# Designing a minibinder for the CobW domain of zinc-regulated GTPase metalloprotein activator 1B

A tryptophan offers its broad aromatic ring from a helix in our target, the CobW C-terminal domain of human zinc-regulated GTPase metalloprotein activator 1B. Nearby, two strands and their connecting loop mix hydrophobic side chains with acidic ones.

Target sequence: IVTITFEVPGNAKEEHLNMFIQNLLWEKNVRNKDNHCMEVIRLKGLVSIKDKSQQVIVQGVHELYDLEETPVSWKDDTERTNRLVLLGRNLDKDILKQLFIATV

Starting binder, 64 residues: QSELEALLLPELRPLAYRLAPKFAARMAAMAASGSESASDRNFGRILRRFRRVTRRYFPDEFPQ

This is the structural model for those sequences.
């Protein structure tokens, strides 16, 4: 069991972000370089969603997850960045980061 | 797998209890709406998964 963390600048498209999370937690169809299924046990994130000014928290355990807007706004004069923390088995940080980048 | 389930349940129960009232409120808000957004369709998927998980692991603890 390992923990990985990555940061991706930009704004995630909400529909794509939901598909990213669902593929990891529900479909379990994301594989590492050794062709083993990545098993995500816990997911936490602070993300910027396109067209939303508020920071959004992602929380997931097993097959349950939620996206919740917080009362904290992104600052206007800085590049927004998304930070995710994933705990699980067979995780490949570079593959997961590239999959998240595709949501931006 | 049963090993993964044993690791998950202590954290899953508190999350499920936190989400239940939030999801109930969102259902009520959606019922008041006259249209279905992409976000509403995705919420339906999340809600179905929530119900399936809570029925499996916490029977009789959540409204069905």
């Amino acid at each position: 069991i390992v923990t990985i963390t990555f940061e991706v600048p930009g704004n995630a498209k909400e529909e794509h972000l939901n598909m990213f999370i669902q593929n990891l937690l529900w479909e379990k169809n994301v594989r590492n370089k050794d062709n083993h299924c990545m098993e995500v046990i816990r997911l936490k994130g602070l993300v910027s969603i396109k067209d939303k000014s508020q920071q959004v928290i992602v929380q997931g355990v097993h097959e349950l997850y939620d996206l919740e807007e917080t009362p904290v706004s992104w600052k206007d004069d800085t590049e927004r960045t998304n930070r995710l923390v994933l705990l699980g088995r067979n995780l490949d940080k570079d593959i997961l980061k590239q999959l998240f980048i595709a949501t931006v | 797998q049963s090993e993964l389930e044993a690791l998950l349940l202590p954290e899953l129960r508190p999350l499920a209890y936190r989400l239940a009232p939030k999801f109930a409120a969102r259902m009520a808000a959606m019922a008041a709406s006259g249209s279905e957004s992409a976000s509403d369709r995705n919420f339906g998927r999340i809600l179905r998964r929530f119900r399936r998980v809570t029925r499996r692991y916490f029977p009789d603890e959540f409204p069905q």

The binder's first helix lies along target Val61, Leu64 and Asp66, while its second covers target Trp26, Glu63 and Tyr65. Every structure and binding effect described here is computed rather than measured. Each candidate makes substitutions in the running best binder and is compared with it.

## Leu8Asp/Arg18His/Ile46Gln

Suppose Leu8Asp/Arg18His/Ile46Gln is introduced. Does predicted binding drop?

Prediction: No, it rises slightly, and this becomes the running best. Gln46 keeps isoleucine's contact with target Trp26 and Tyr65 and adds a hydrogen bond to the Tyr65 backbone. Asp8 gives up leucine's packing against target Ile41 and His62. His18 trades links to target Gln59 and Glu68 for a hydrogen bond to Asp66. This candidate cannot separate their effects.

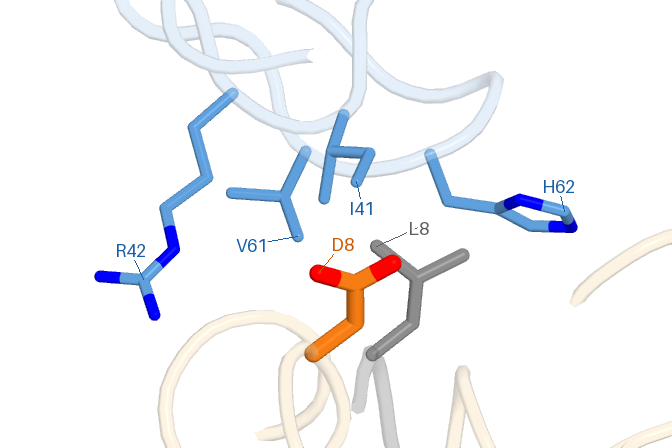
Leu8Asp, with the old side chain gray, the new one orange, and target Ile41, Arg42, Val61 and His62 blue. The close-ups each come from a single predicted structure, whose polar contacts are dashed; the description keeps to bonds found in a majority of the models.

## Leu7Thr

How does Leu7Thr affect the bound state?

Prediction: It is stabilised, and Thr7 is carried forward. Leucine grazes target Ile1, whereas the smaller, polar threonine grazes target Arg42. Such faint contacts do not explain the gain.

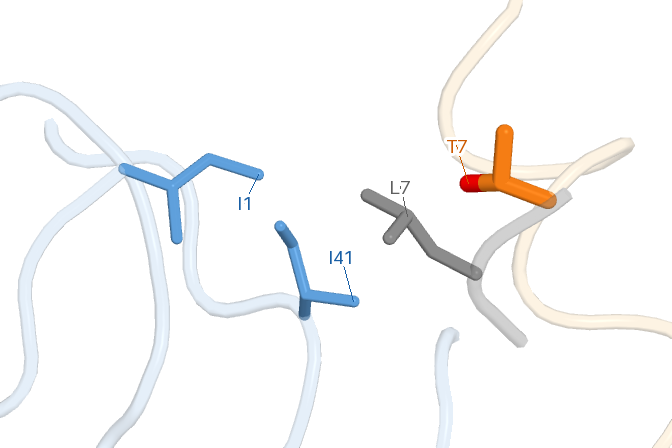
Leu7Thr with target Ile1 and Ile41.

## Thr7Gly/Glu11Ala/Ala38Pro

Would Thr7Gly/Glu11Ala/Ala38Pro tighten or loosen the grip?

Prediction: Tighten it slightly, so all three stay. The Gly7 backbone hydrogen-bonds to target Arg42. Ala11 loses glutamate's salt bridge to that arginine but still rests on target Val61. Position 38 only brushes target Glu15, before and after. The new backbone bond may offset the lost charge pair.

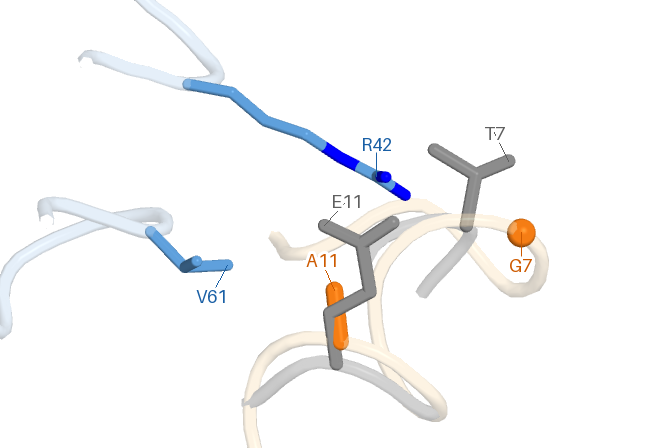
Glu11Ala and Thr7Gly with target Arg42 and Val61.

## Lys22His/Val53Lys/Tyr57Leu

Is binding expected to fall with Lys22His/Val53Lys/Tyr57Leu?

Prediction: Yes, sharply, and the running best stands. Lys22 forms salt bridges with target Asp66 and Glu68 and bonds to the Leu67 backbone; the shorter, mostly neutral histidine does none of this. Lys53 swaps packing on target Leu64 for a salt bridge to Glu63, and Leu57 loses a glancing contact with target His62. Lost charge pairing and lost packing could both contribute.

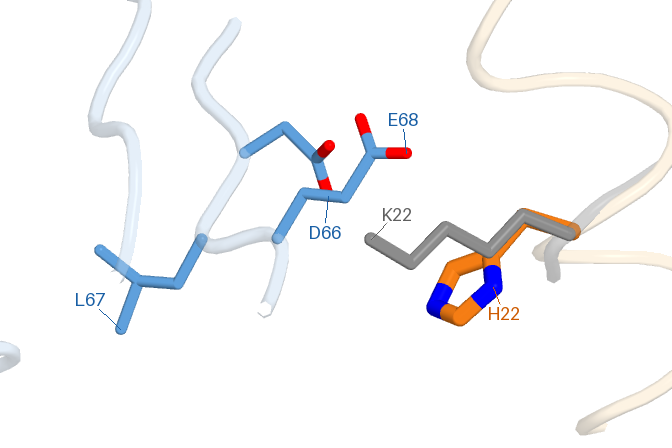
Lys22His with target Asp66, Leu67 and Glu68.

## Met27Glu

What does Met27Glu do to the complex?

Prediction: It stabilises it slightly and joins the running best. Neither residue at this first-helix position holds a steady target contact, and binder Gly7 loses its bond to target Arg42, so the interface offers no clear explanation.

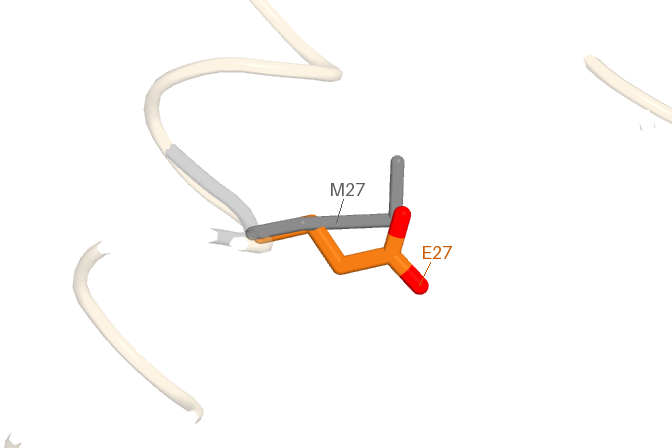
Met27Glu, with no target residue close enough to draw.

## Pro10Ala/Arg45Lys/Arg55Ala

Does Pro10Ala/Arg45Lys/Arg55Ala strengthen or weaken the hold?

Prediction: Probably neither, and the candidate is set aside. Lys45 still lies against target Trp26 but lacks arginine's hydrogen bond to target Gln22. Binder positions 10 and 55 make no lasting contact either way, while Gly7 regains its bond to target Arg42.

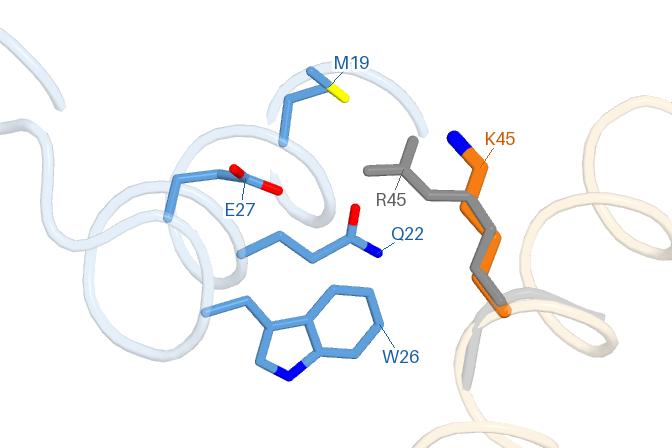
Arg45Lys with target Met19, Gln22, Trp26 and Glu27.

## Ser2Gln/Ala16Val/Phe50Ala

If Ser2Gln/Ala16Val/Phe50Ala goes in, does predicted binding drop?

Prediction: Yes, by a lot, so none is kept. Phe50 packs against target Leu64, which alanine scarcely reaches and Val16 only skims. Gln2 gains hydrogen bonds to target Lys28 and Glu39, but both binder helices lose contacts elsewhere. Removing the large ring may undermine their seating, though that change is not isolated.

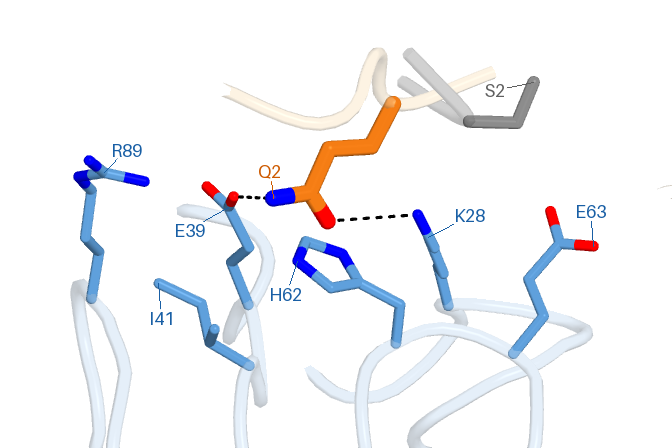
Ser2Gln with target residues including Lys28, Glu39 and His62.

## Arg45Lys

How does the bound state respond to Arg45Lys alone?

Prediction: It is essentially unaltered, and Arg45 stays. The bond to target Gln22 disappears again while contact with target Trp26 survives. That bond seems dispensable when another long, positive side chain can lie against the ring.

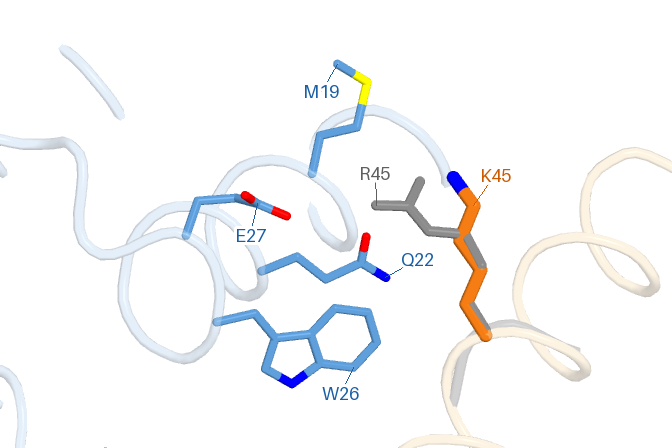
Arg45Lys beside target Met19, Gln22, Trp26 and Glu27.

## Ala32Arg

Would Ala32Arg make the grip tighter or looser?

Prediction: Likely neither, so Ala32 remains. Neither side chain engages the target from this first-helix position. The binder's N-terminus picks up contacts with target Lys28 and Glu63, without evident benefit.

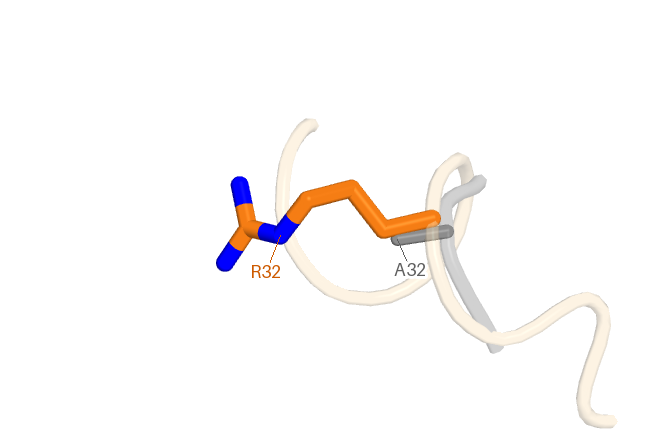
Ala32Arg, with no target residue near enough to show.

## Leu15Thr/Lys22Arg/Gln46Ile

Should we expect weaker binding from Leu15Thr/Lys22Arg/Gln46Ile?

Prediction: Yes, and the candidate is dropped. Leu15 spans target Gly60, Val61 and Leu64, whereas threonine reaches only Val61. Arg22 preserves the salt bridges to target Asp66 and Glu68 but not the Leu67 backbone bond. Ile46 cannot hydrogen-bond to the target Tyr65 backbone through its side chain. Thinner packing and lost backbone bonds are both plausible costs.

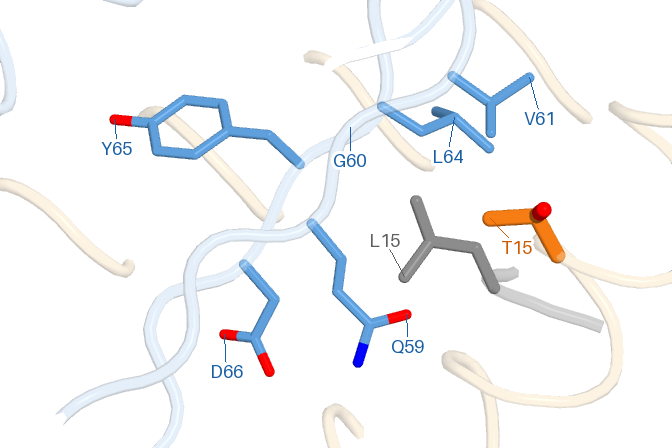
Leu15Thr with target residues including Gly60, Val61 and Leu64.

## Leu47Ile

What is the impact of Leu47Ile on the bound state?

Prediction: Little or none, and Leu47 stays. Neither isomer has a steady target contact from this second-helix position. Contacts shuffle near the binder's N-terminus, and Lys22 loses its salt bridge to target Glu68 at no apparent cost.

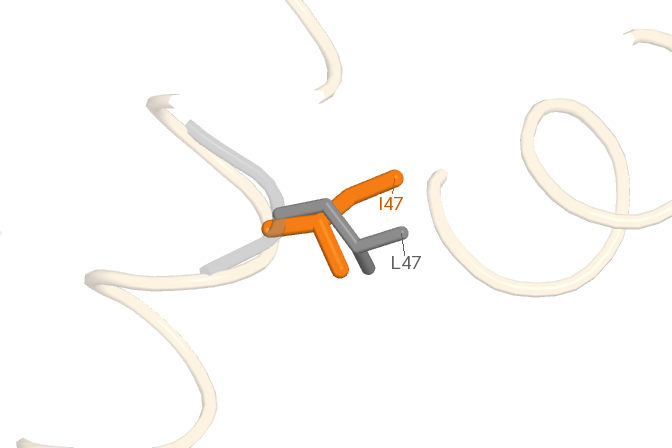
Leu47Ile, with no target residue within drawing range.

## His18Arg

Does His18Arg firm up or relax the hold?

Prediction: Neither, it seems, so His18 is retained. Restoring arginine replaces a hydrogen bond to target Asp66 with a salt bridge and adds a bond to target Gln59. The tie suggests this polar patch accepts either residue.

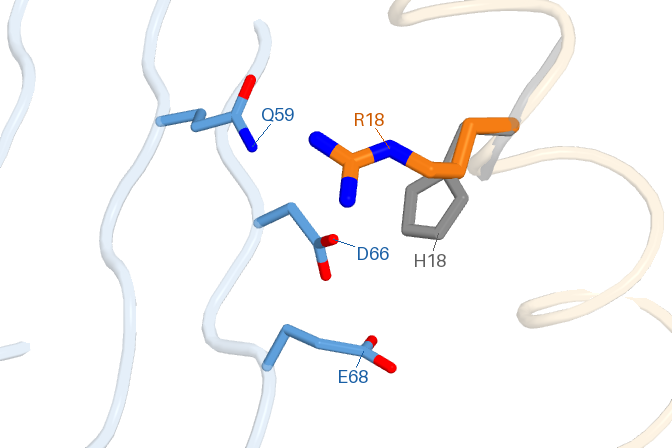
His18Arg with target Gln59, Asp66 and Glu68.

## Gln46Thr/Arg49Trp/Phe50Ile

Assume Gln46Thr/Arg49Trp/Phe50Ile is made. Does modelled binding decline?

Prediction: Yes, steeply, leaving the running best in place. Thr46 touches target Trp26 but loses Tyr65. Trp49 keeps arginine's packing without its salt bridge to target Glu63. Ile50 still meets target Leu64, with a smaller, branched shape. These second-helix changes may compound one another.

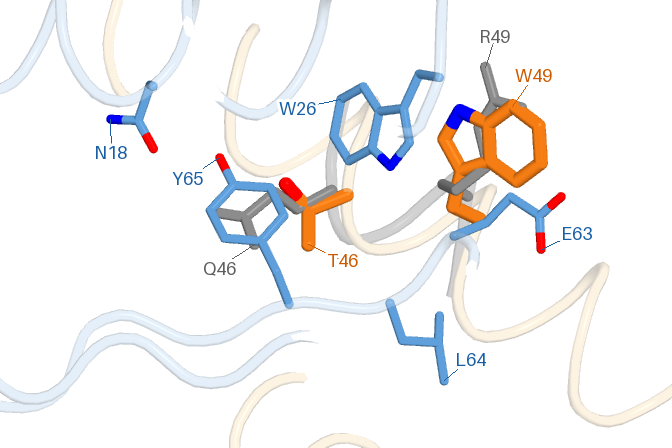
Arg49Trp and Gln46Thr with target Asn18, Trp26, Glu63, Leu64 and Tyr65.

## Ser2Gln/Phe23Val/Val53Thr

How does the complex fare with Ser2Gln/Phe23Val/Val53Thr?

Prediction: It is destabilised, and nothing carries forward. Gln2 settles against target Lys28, and Val23 loses phenylalanine's light touch on target Tyr65. Thr53 still contacts target Leu64 but brings a hydroxyl to a hydrophobic neighbour. That mismatch, or the lost bulk at binder position 23, could be responsible.

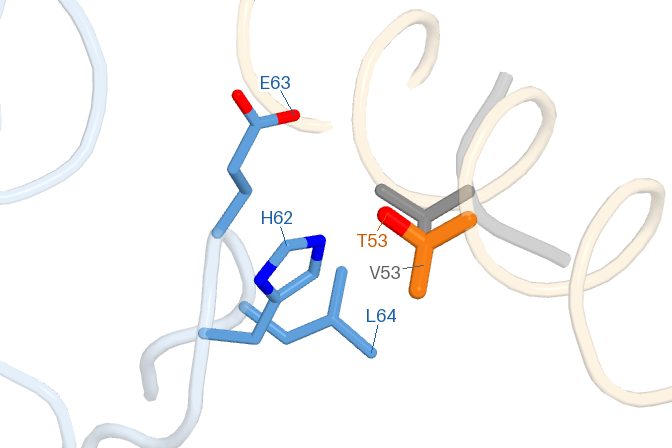
Val53Thr with target His62, Glu63 and Leu64.

## Gln46Leu

Would Gln46Leu tighten or loosen the grip?

Prediction: Loosen it, so Gln46 stays. Leucine fits against target Trp26 and Tyr65 but has no amide to bond with the Tyr65 backbone. Although other contacts also shift, this lone substitution points to that bond's value, consistent with the isoleucine and threonine candidates.

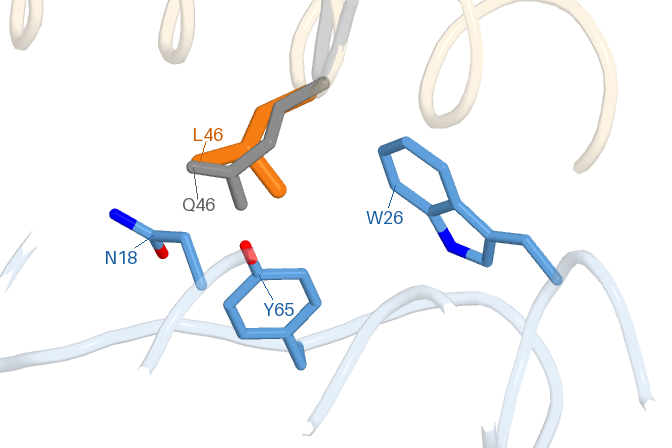
Gln46Leu with target Asn18, Trp26 and Tyr65.

## Glu5Ser/His18Lys/Phe23Tyr

With Glu5Ser/His18Lys/Phe23Tyr in place, is binding predicted to fall?

Prediction: Yes, slightly, and the running best holds. Ser5 forfeits a salt bridge to target Arg89. Lys18 pairs with target Asp66 and Glu68, while binder Lys22 loses Glu68, perhaps through competition. Tyr23, like phenylalanine, only brushes target Tyr65, whose backbone bond to binder Gln46 also disappears.

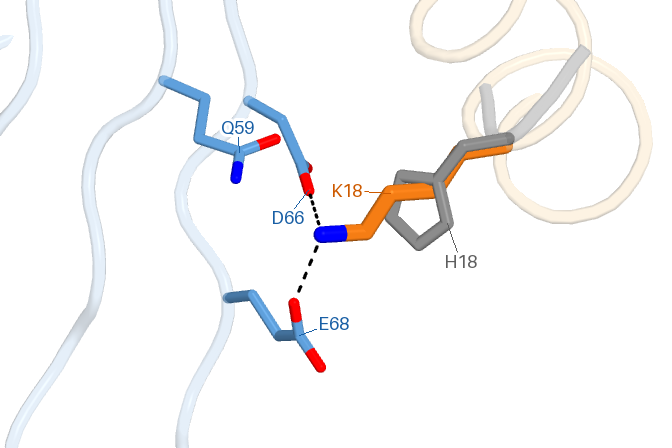
His18Lys with target Gln59, Asp66 and Glu68.

## Leu4Ser/Leu19Val/Arg49Met

What happens to the bound state with Leu4Ser/Leu19Val/Arg49Met?

Prediction: It is destabilised, and the candidate is discarded. Met49 lies against target Trp26 and Glu63 but has no charge for the salt bridge. Ser4 exchanges packing on target His62 for a backbone hydrogen bond, and Val19 still reaches target Leu64 and Asp66. Lost charge and reduced hydrophobic bulk may share the blame.

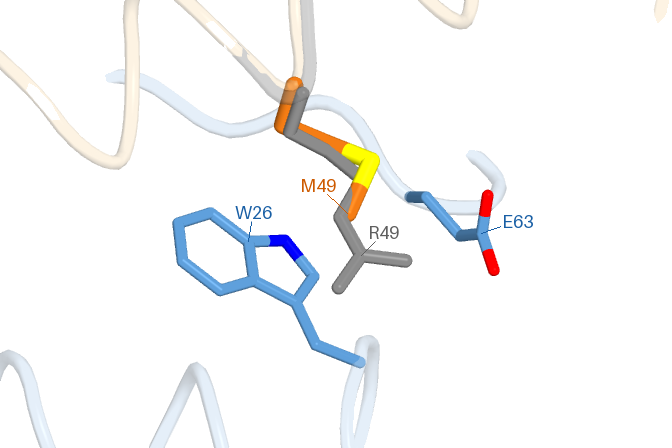
Arg49Met with target Trp26 and Glu63.

## Leu4His/Arg45Leu/Arg49Phe

Does Leu4His/Arg45Leu/Arg49Phe strengthen or weaken the hold?

Prediction: It weakens it, so the running best is unchanged. Leu45 and Phe49 both contact target Trp26, but the hydrogen bond to target Gln22 and salt bridge to Glu63 vanish. His4 lets go of target His62. Hydrophobic cover around the tryptophan apparently cannot make up for these losses.

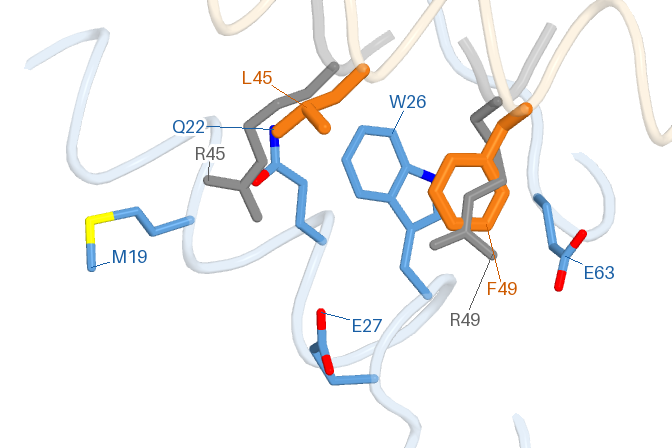
Arg49Phe and Arg45Leu with target Met19, Gln22, Trp26, Glu27 and Glu63.

## What this target wants

The overall best is the candidate that adds Met27Glu. It carries Leu7Gly/Leu8Asp/Glu11Ala/Arg18His/Met27Glu/Ala38Pro/Ile46Gln, has a confidently modelled interface, and is predicted to bind far better than the start.

Final sequence: QSELEAGDLPALRPLAYHLAPKFAAREAAMAASGSESPSDRNFGRQLRRFRRVTRRYFPDEFPQ

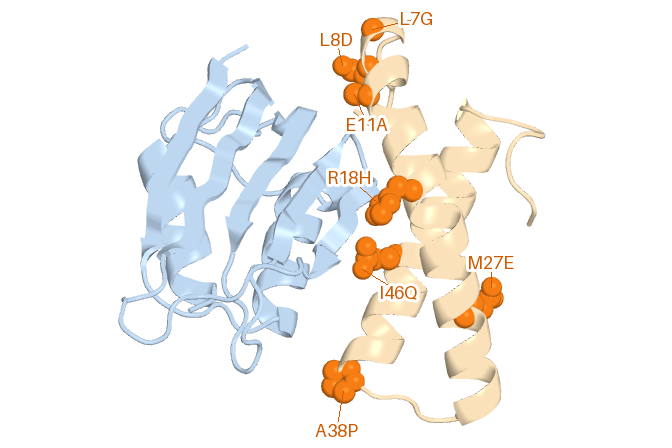
The final complex, with the target pale blue, the binder pale orange and side chains that differ from the start as orange spheres.

The predictions favor a hydrophobic centre: binder Leu12, Leu15, Leu19, Phe50 and Val53 gather around target Leu64, with Leu12 and Leu15 also covering target Val61. Candidates that shrink these residues or make them polar fare worse, though always with other substitutions present, and Leu12 is untested.

Around that centre, they favor specific polar partners. The clearest case is binder Gln46, which packs against target Trp26 while bonding to the Tyr65 backbone. Combined substitutions also suggest keeping long, positive side chains at binder position 22, facing target Asp66 and Glu68, and position 49, facing target Glu63. Binder Asn42 bonds to target Asn18 and Gln22 but is never varied.

There is more latitude at binder position 18 (histidine or arginine) and position 45 (arginine or lysine). What the predictions discourage is thinning the hydrophobic centre, or replacing the amide at binder position 46 or the charges at 22 and 49 with side chains that cannot make the same bonds.